# Reading an interface: single and combined mutations in a nanobody against FeS assembly SUF system protein

The target is the FeS assembly SUF system protein.

Target sequence, numbered from its first residue: MGDISEDQIMEQLEEVVDPEFDINIVDLGLIYEVTVEGNKVDILMTLTTRGCPFHGIFRDIINEELNKLDGVEEIDIELTFDPHWDPEMMSDEARREFGNIPGRSAF

Starting nanobody, numbered straight along the chain: QVQLVESGGRLVQTGGSLRLSCAASGDTSGLRIVGWFRQAPGKEREFVAAIRLKTGRTYYADSVAGRFTISRDNAKNTVALQMNSLKPEDTAIYYCAAHEVDPGPKLSYYWGQGTQVTVSS

Modelled complex:
């Protein structure tokens, strides 16, 4: 009845779906680091593009999901583009699902 | 390609209401999210509200929550922003934005030209 674990945070973040890709942000490769210190959660993450106009929504969605966990009192989210996101950062399953979207076939 | 055209911006008095509309044309089938942003003179563009087209879920900046309502009309291919209890600090150019997910990892987003909202005391 311990402290929140990093594994619990990662599991909860899998419920956060990127509204542009409809792929959760963990499988999309957006989470670079999670650190838990007692009741404080620090998240280092990126976005798929530097110029995404909707990046503020991710902060709100993450806050909503993590506040469902008992014991989370403070959430700090830091965005970084070092390194920049790359499609290779997606999980193998996410990359296959994204690559198989109808309408991508060669002519 | 997608073209976004905003309408409805005008001068209103403090406490008034205004409804903005964003009409989308072209191939809109790939759009995932549509939203509103605003930019006041000398400030950076800031998020106002967004709606996910798949689920209808809405998102609001703290500064407008409870006063503004975003909605969509699928039959008219439009997204609207109802703005109530307007304040002078809501004065800005309001921009409609949309984001499209390409079948590949390529991303596309679109901006409208903006519509001016001025809230006078």
């Amino acid at each position: 009845m311990g402290d929140i674990s990093e594994d619990q945070i990662m599991e909860q973040l899998e419920e956060v779906v990127d509204p542009e890709f409809d792929i959760n942000i963990v499988d999309l490769g957006l989470i670079y680091e999670v650190t838990v210190e007692g009741n404080k959660v620090d998240i280092l993450m990126t976005l798929t593009t530097r110029g995404c106009p909707f990046h503020g929504i991710f902060r709100d969605i993450i806050n909503e999901e993590l506040n469902k966990l008992d014991g989370v009192e403070e959430i700090d989210i830091e965005l970084t583009f070092d390194p920049h996101w790359d499609p290779e950062m997606m999980s193998d399953e996410a990359r296959r699902e994204f690559g198989n979207i109808p309408g991508r076939s060669a002519f | 390609q997608v073209q976004l055209v905003e309408s409805g911006g005008r001068l209103v008095q403090t406490g008034g209401s205004l409804r903005l509309s964003c009409a989308a044309s072209g191939d809109t089938s790939g759009l995932r999210i549509v939203g509103w942003f605003r930019q006041a003179p000398g400030k950076e563009r800031e998020f106002v509200a967004a709606i996910r087209l798949k689920t209808g879920r809405t998102y609001y900046a703290d500064s407008v929550a409870g006063r503004f309502t975003i909605s969509r009309d699928n039959a008219k291919n439009t997204v609207a922003l109802q703005m109530n209890s307007l304040k002078p600090e809501d004065t800005a150019i309001y921009y409609c934005a949309a984001h499209e997910v390409d079948p590949g990892p390529k991303l596309s987003y679109y901006w409208g030209q903006g519509t001016q909202v001025t809230v006078s005391s």

Every pose and every verdict below is a structure prediction model's opinion of the interface; nothing here was measured in a laboratory.

## G35E + H99K

Is G35E + H99K predicted to be harmful or helpful to the parent, meaning the best design so far and here the starting nanobody? Harmful, apparently: predicted binding is worse, and the parent stays. In the parent, the binder's Gly35 in CDR1 only grazes target Phe54, while His99 in CDR3 hydrogen-bonds to target Glu20 and rests against Glu20 and Phe54. With both mutations, the model finds no pose it trusts, so the new contacts cannot be read. Glu35 may simply be too large for glycine's place, but the pair cannot be separated.

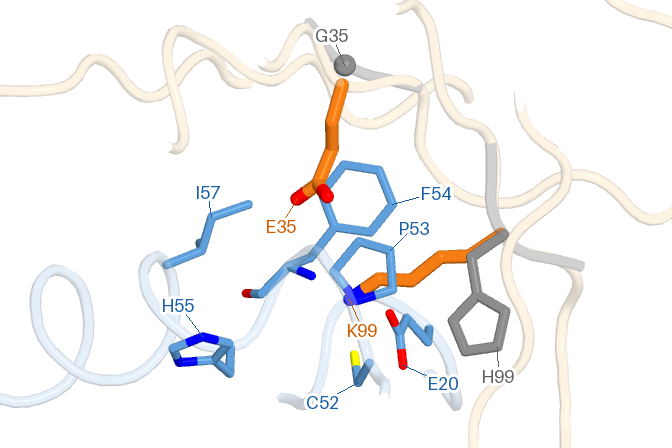
G35E and H99K laid onto the earlier design's pose, with old side chains gray, new ones orange and target residues, including Glu20, Pro53 and Phe54, blue. Throughout, dashed lines are the polar contacts of just the one model drawn; the text counts only contacts that most of the models share.

## R32I + G35A + G104Q

Tell me what R32I + G35A + G104Q does to predicted affinity for the target. Lowers it, so the parent is unchanged. The binder's Arg32, in CDR1, forms a salt bridge with target Asp22. Gly35 sits lightly near target Phe54, and Gly104 in CDR3 has no steady partner. The variant yields no dependable pose. One likely factor is that isoleucine, being uncharged, cannot pair with Asp22, though the other two mutations may share the blame.

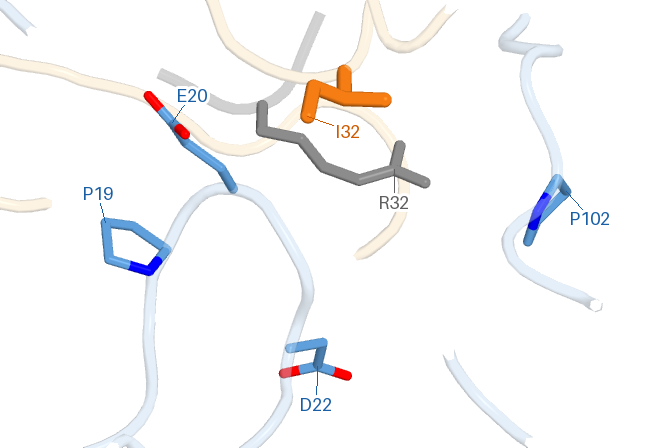
R32I, with target residues Pro19, Glu20, Asp22 and Pro102.

## G35M + A98R + Y109R

Gain, loss or no change in predicted binding from G35M + A98R + Y109R? Loss, and the parent is kept. Before the change, the binder's Tyr109 in CDR3 lies against target Gly51 and Pro53, while Gly35 and Ala98 have only slight contact with target Phe54. Afterward the model cannot place the binder reliably. Arg109 gives up an aromatic ring for a charge beside Pro53, which may hurt, but three mutations arrive together and none can be singled out.

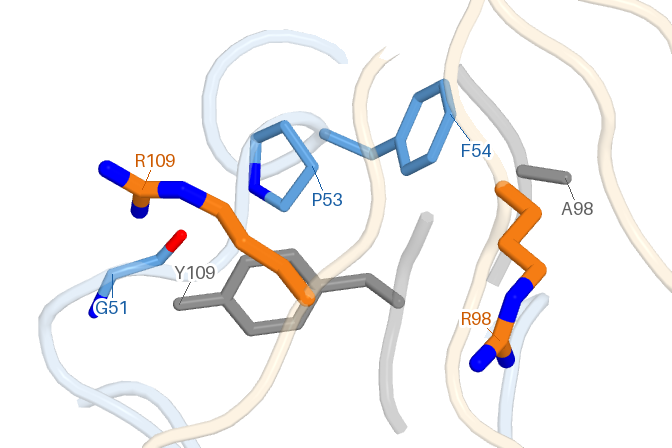
Y109R and A98R laid onto the earlier design's pose, with target residues Gly51, Pro53 and Phe54.

## I33L + H99N

We are deciding which designs to keep, so should the I33L + H99N variant be expected to bind the target worse than the parent? No, it is predicted to bind far better, and it becomes the new parent. In CDR1, Leu33 keeps Ile33's packing against target Pro19 and Phe54. In CDR3, Asn99 retains the hydrogen bond to target Glu20 but loses contact with Phe54. The pose also shifts: the binder's Pro105 now meets target Phe21, Leu107 trades Thr49 for Glu20, and Tyr109 leaves Gly51 but gains a hydrogen bond to Glu20. That extra polar contact with an acidic residue may help; the two mutations share the credit.

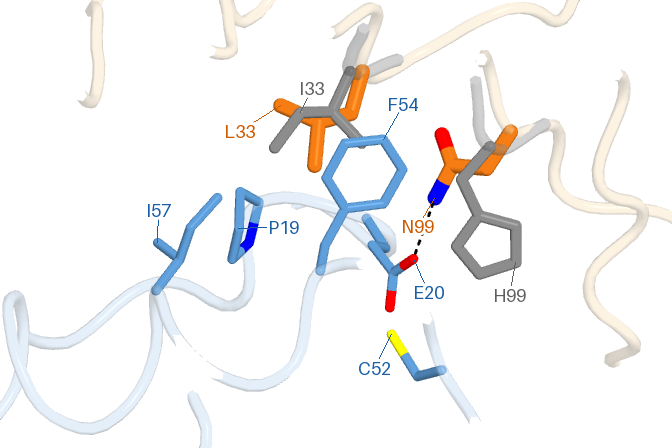
I33L and H99N, with target residues Pro19, Glu20, Cys52, Phe54 and Ile57.

## N99Y + P105N

Is N99Y + P105N predicted to be harmful or helpful? Harmful, apparently, and by a wide margin, so the parent carries on. The binder's Asn99 holds target Glu20 through a hydrogen bond and packing, while Pro105, also in CDR3, nestles among target Phe21, Pro87, Met90 and Phe98. The variant has no credible pose. Polar Asn105 is probably a poor match for such greasy surroundings, but the much larger Tyr99 could matter as well.

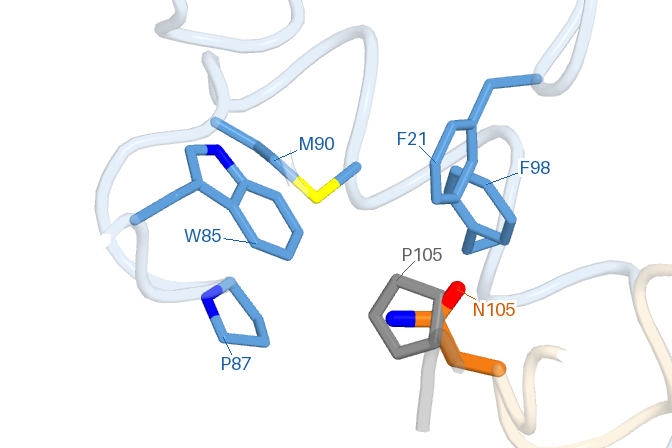
P105N laid onto the earlier design's pose, with target residues Phe21, Trp85, Pro87, Met90 and Phe98.

## Y59L + A97L + Y109F

Tell me what Y59L + A97L + Y109F does to predicted affinity. Lowers it severely, and the parent remains. The binder's Tyr59, in CDR2, packs against target Pro19, Ile57 and Ile61. In CDR3, Ala97 makes slight contact with Phe54, and Tyr109 bonds to Glu20 while lying on Cys52, Pro53 and Phe54. No pose survives with confidence. Phenylalanine lacks tyrosine's hydroxyl group, so a lost polar contact at Glu20 is one plausible cause among three mutations.

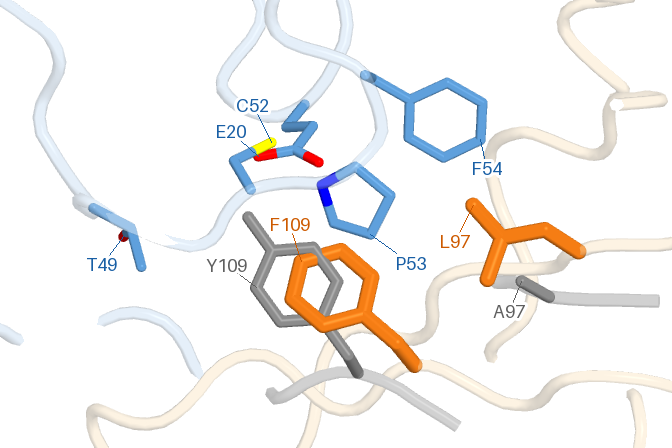
Y109F and A97L, with target residues Glu20, Thr49, Cys52, Pro53 and Phe54.

## R57G + Y59L + A97M

Gain, loss or no change in predicted binding from R57G + Y59L + A97M? Loss, with the parent retained. Here the model does offer a pose, though a shifted one. The binder's Arg57, in CDR2, had a salt bridge with target Glu64; Gly57 touches nothing steadily. Leu59 keeps Pro19 and Ile57 but loses Ile61. Met97 now packs on Phe54, as does the binder's Phe47, yet Asn99 loses its packing on Glu20, Pro105 its contact with Phe21, and Tyr109 its contact with Phe54. The missing charge pair may contribute, but the mutations remain entangled.

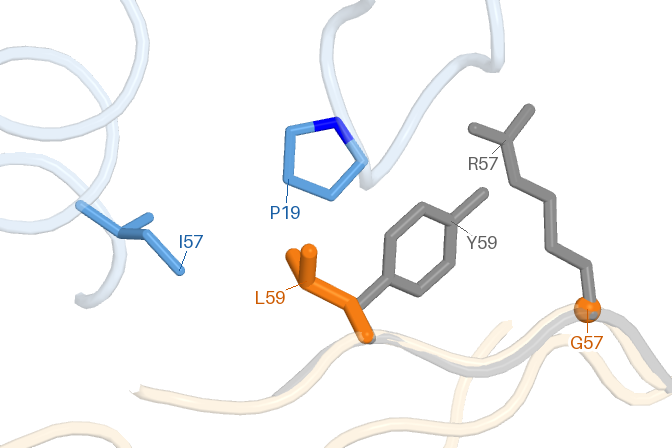
Y59L and R57G, with the old binder laid onto the new pose and target residues Pro19 and Ile57.

## Y59K

Should the Y59K variant be expected to bind the target worse than the parent? Yes, worse, and the parent holds its place. This mutation stands alone. In CDR2, Tyr59 packs on target Pro19, Ile57 and Ile61. Lys59 keeps Ile57, adds Asp60 and Phe107, and forms a salt bridge with Glu64, but loses Pro19 and Ile61. The new charge pair apparently does not repay the loss of an aromatic ring on a largely hydrophobic patch.

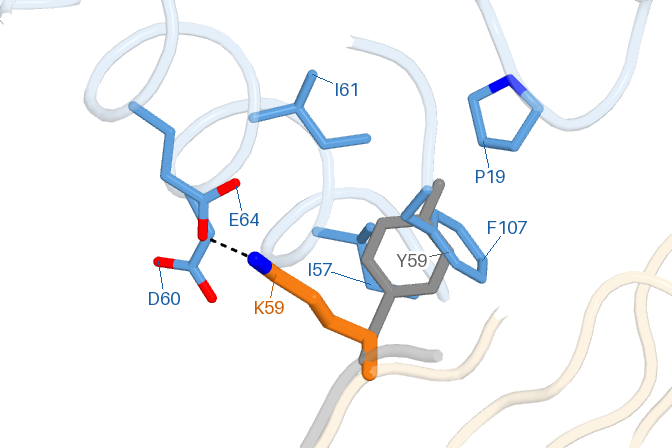
Y59K, with target residues Pro19, Ile57, Asp60, Ile61, Glu64 and Phe107.

## T55R + V101I

Is T55R + V101I predicted to be harmful or helpful? Neither, apparently, and the parent is not replaced. In CDR2, position 55 has no steady target contact as threonine or as arginine. In CDR3, Ile101 packs on target Phe21 and Phe98 just as Val101 did. The binder's Arg52 newly rests against target Asp22. Valine and isoleucine are both hydrophobic and close in size, which fits the flat result.

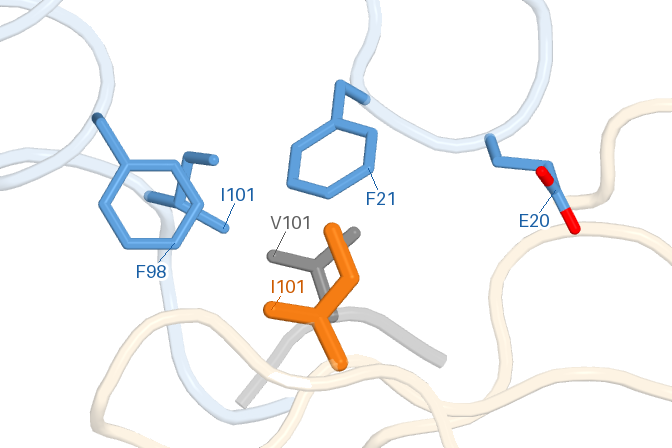
V101I, with target residues Glu20, Phe21, Phe98 and Ile101.

## R52G

Tell me what R52G does to predicted affinity. Raises it, and Gly52 enters the parent. This is a surprise on paper: in CDR2, the binder's Arg52 packs on target Pro19 and has a salt bridge with Asp22, whereas Gly52 has no steady contact at all. The listed contacts do not explain the gain. They show only that a visible salt bridge need not be worth keeping in the model's eyes.

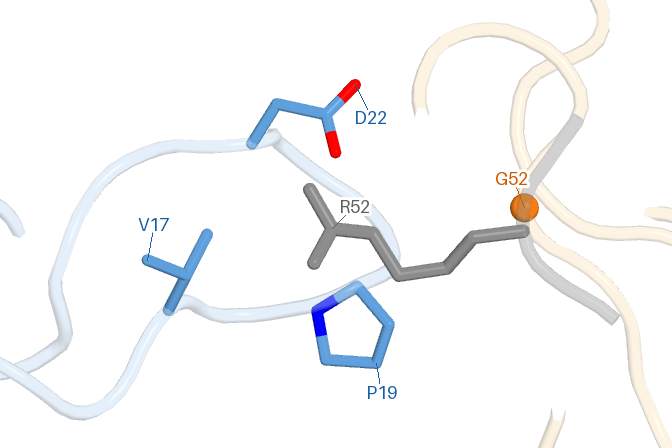
R52G, with target residues Val17, Pro19 and Asp22.

## L33W

Gain, loss or no change in predicted binding from L33W? Loss, and a large one, so Leu33 stays in the parent. In CDR1, the binder's Leu33 packs on target Pro19 and Phe54. Trp33 leaves the model without a convincing pose. Both side chains are hydrophobic, so tryptophan's much greater bulk is the likelier problem.

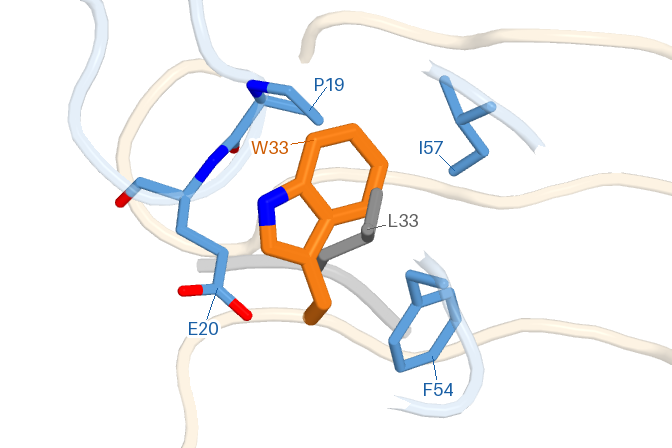
L33W, with target residues Pro19, Glu20, Phe54 and Ile57.

## V101I

Should the V101I variant, now tested alone, be expected to bind the target worse than the parent? No, about the same, and the parent keeps Val101. Ile101 still packs on target Phe21 and Phe98, and adds packing and a backbone hydrogen bond to Arg104. Meanwhile the binder's Pro105 loses contact with Phe21 and Met90. Those gains and losses may roughly cancel.

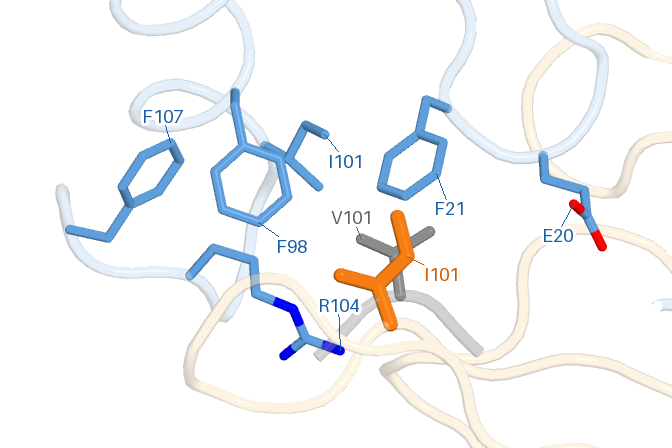
V101I, with target residues Glu20, Phe21, Phe98, Ile101, Arg104 and Phe107.

## L31V + P105L + L107V

Is L31V + P105L + L107V predicted to be harmful or helpful? Helpful, apparently, and all three mutations join the parent. In CDR1, position 31 goes from no steady contact to packing on target Phe107, which the binder's Leu4, Ala24 and Thr28 now touch too. In CDR3, Leu105 keeps Pro105's contacts with Phe21, Trp85, Pro87 and Phe98, losing only Met90; Val107 keeps Phe21 but drops Glu20. Arg32's hydrogen bond to the backbone of Phe21 and Asn99's to Glu20 disappear. Added hydrophobic contact at Phe107 may outweigh them, but no single mutation earns the credit.

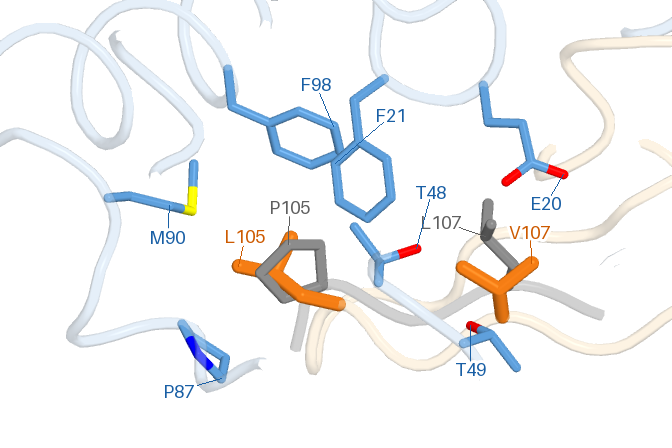
P105L and L107V, with target residues Glu20, Phe21, Thr48, Thr49, Pro87, Met90 and Phe98.

## Y109R

Tell me what Y109R does to predicted affinity. Lowers it greatly, and the parent stands. Tyr109 in CDR3 bonds to target Glu20 and packs on Glu20, Thr49, Cys52, Pro53 and Phe54. Arg109 gains a salt bridge with Glu20 and a hydrogen bond to Thr49, but keeps packing only on Cys52 and Pro53. Asn99 picks up Glu20 and Phe54, while the binder's Asp62 comes near target Asp60, like charge to like. Losing the aromatic ring seems to cost more than the new charge pair returns.

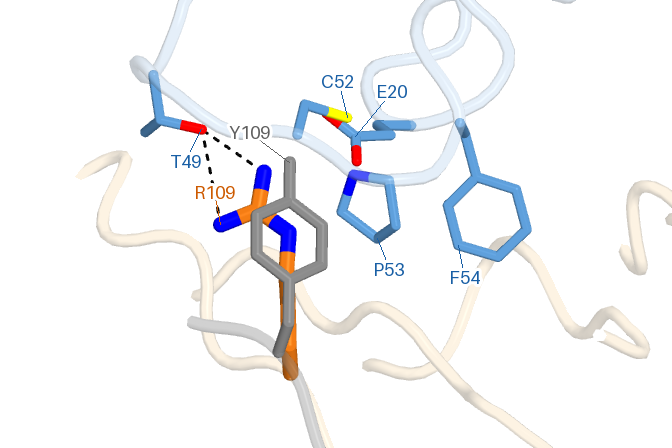
Y109R, with target residues Glu20, Thr49, Cys52, Pro53 and Phe54.

## Y109W

Gain, loss or no change in predicted binding from Y109W? Loss, so Tyr109 remains in the parent. Trp109 preserves the hydrogen bond to target Glu20 and the packing on Thr49, Cys52, Pro53 and Phe54. It adds Gly51 but no longer packs on Glu20, and the binder's Leu53 loses Phe107. With so much retained, the contacts explain little; tryptophan's extra size is one possibility.

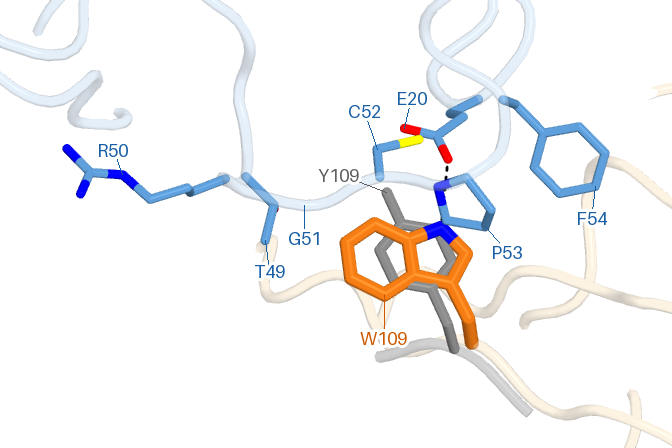
Y109W, with target residues Glu20, Thr49, Arg50, Gly51, Cys52, Pro53 and Phe54.

## S29M

Should the S29M variant be expected to bind the target worse than the parent? No, about the same, and Ser29 is kept. In CDR1, serine has only a glancing contact with target Arg104, whereas Met29 packs on it. A hydrophobic side chain against a charged residue may simply add little.

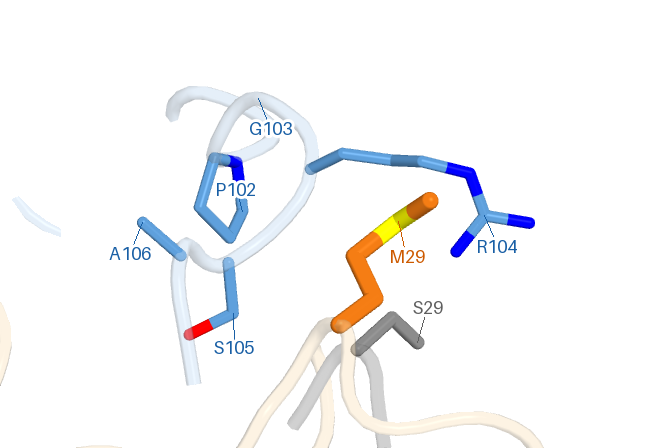
S29M, with target residues Pro102, Gly103, Arg104, Ser105 and Ala106.

## G35P + A97D

Is G35P + A97D predicted to be harmful or helpful? Harmful, apparently, and strongly so; the parent is unchanged. Gly35 and Ala97 each touch target Phe54 lightly, and their replacements do not touch it steadily. The binder's Ala50 also leaves Phe54, Arg57 loses its salt bridge with Glu64, and Tyr109 loses its packing on Glu20. Cys22 gains Phe107 and Asn99 a hydrogen bond to Glu20. A charged Asp97 probably suits the aromatic Phe54 poorly, though Pro35 may be equally at fault.

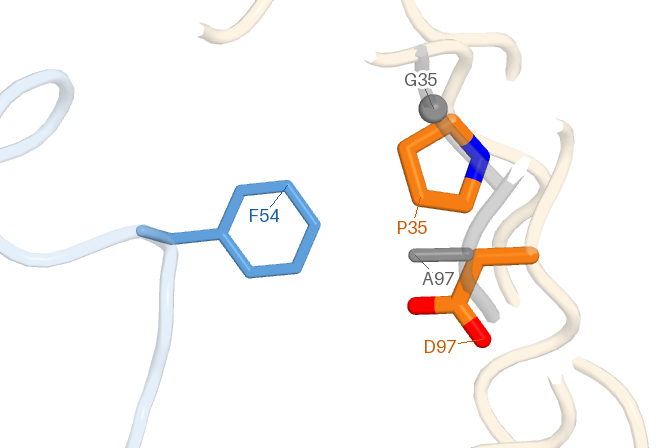
G35P and A97D, with target residue Phe54.

## The overall best

The best design is the parent left standing, which carries L31V, I33L, R52G, H99N, P105L and L107V. It is predicted to bind far better than the starting nanobody: QVQLVESGGRLVQTGGSLRLSCAASGDTSGVRLVGWFRQAPGKEREFVAAIGLKTGRTYYADSVAGRFTISRDNAKNTVALQMNSLKPEDTAIYYCAANEVDPGLKVSYYWGQGTQVTVSS

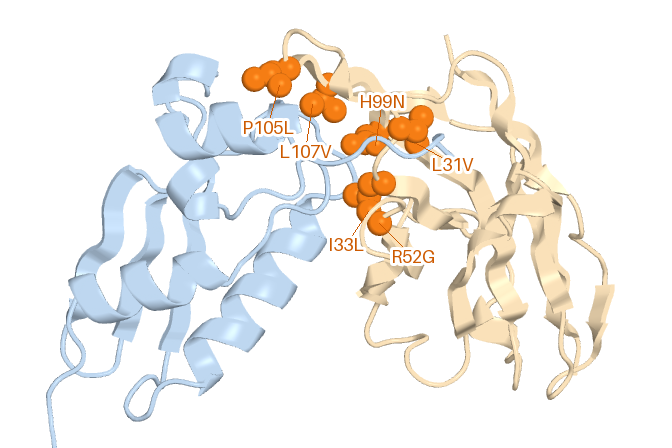
The whole final complex, target pale blue and binder pale orange, with side chains that differ from the start as orange spheres.

## What this target wants from a binder

The predictions favor tyrosine at 109, where an aromatic ring meets Cys52, Pro53 and Phe54 while a hydrogen bond reaches Glu20; arginine and tryptophan each do worse alone. They also favor tyrosine at 59, against Pro19, Ile57 and Ile61, over lysine.

At 33, a medium hydrophobic side chain looks suitable, and tryptophan does not. Val101 serves well against Phe21 and Phe98, with isoleucine no better. Leucine at 105 and valine at 31 and 107 suit the hydrophobic surface around Phe21 and Phe107, though they were tested only together. Asn99 likewise proved itself only alongside I33L.

Charge appears useful where it has a partner: Arg32 with Asp22, Arg57 with Glu64. Their replacements came in groups, so that support is tentative, and R52G warns that not every salt bridge pays.

The predictions advise against filling the glycine at 35 or enlarging or charging the alanine at 97, since every such variant fared worse, always in company. Above all, they caution against trading a well-packed aromatic ring for a charge.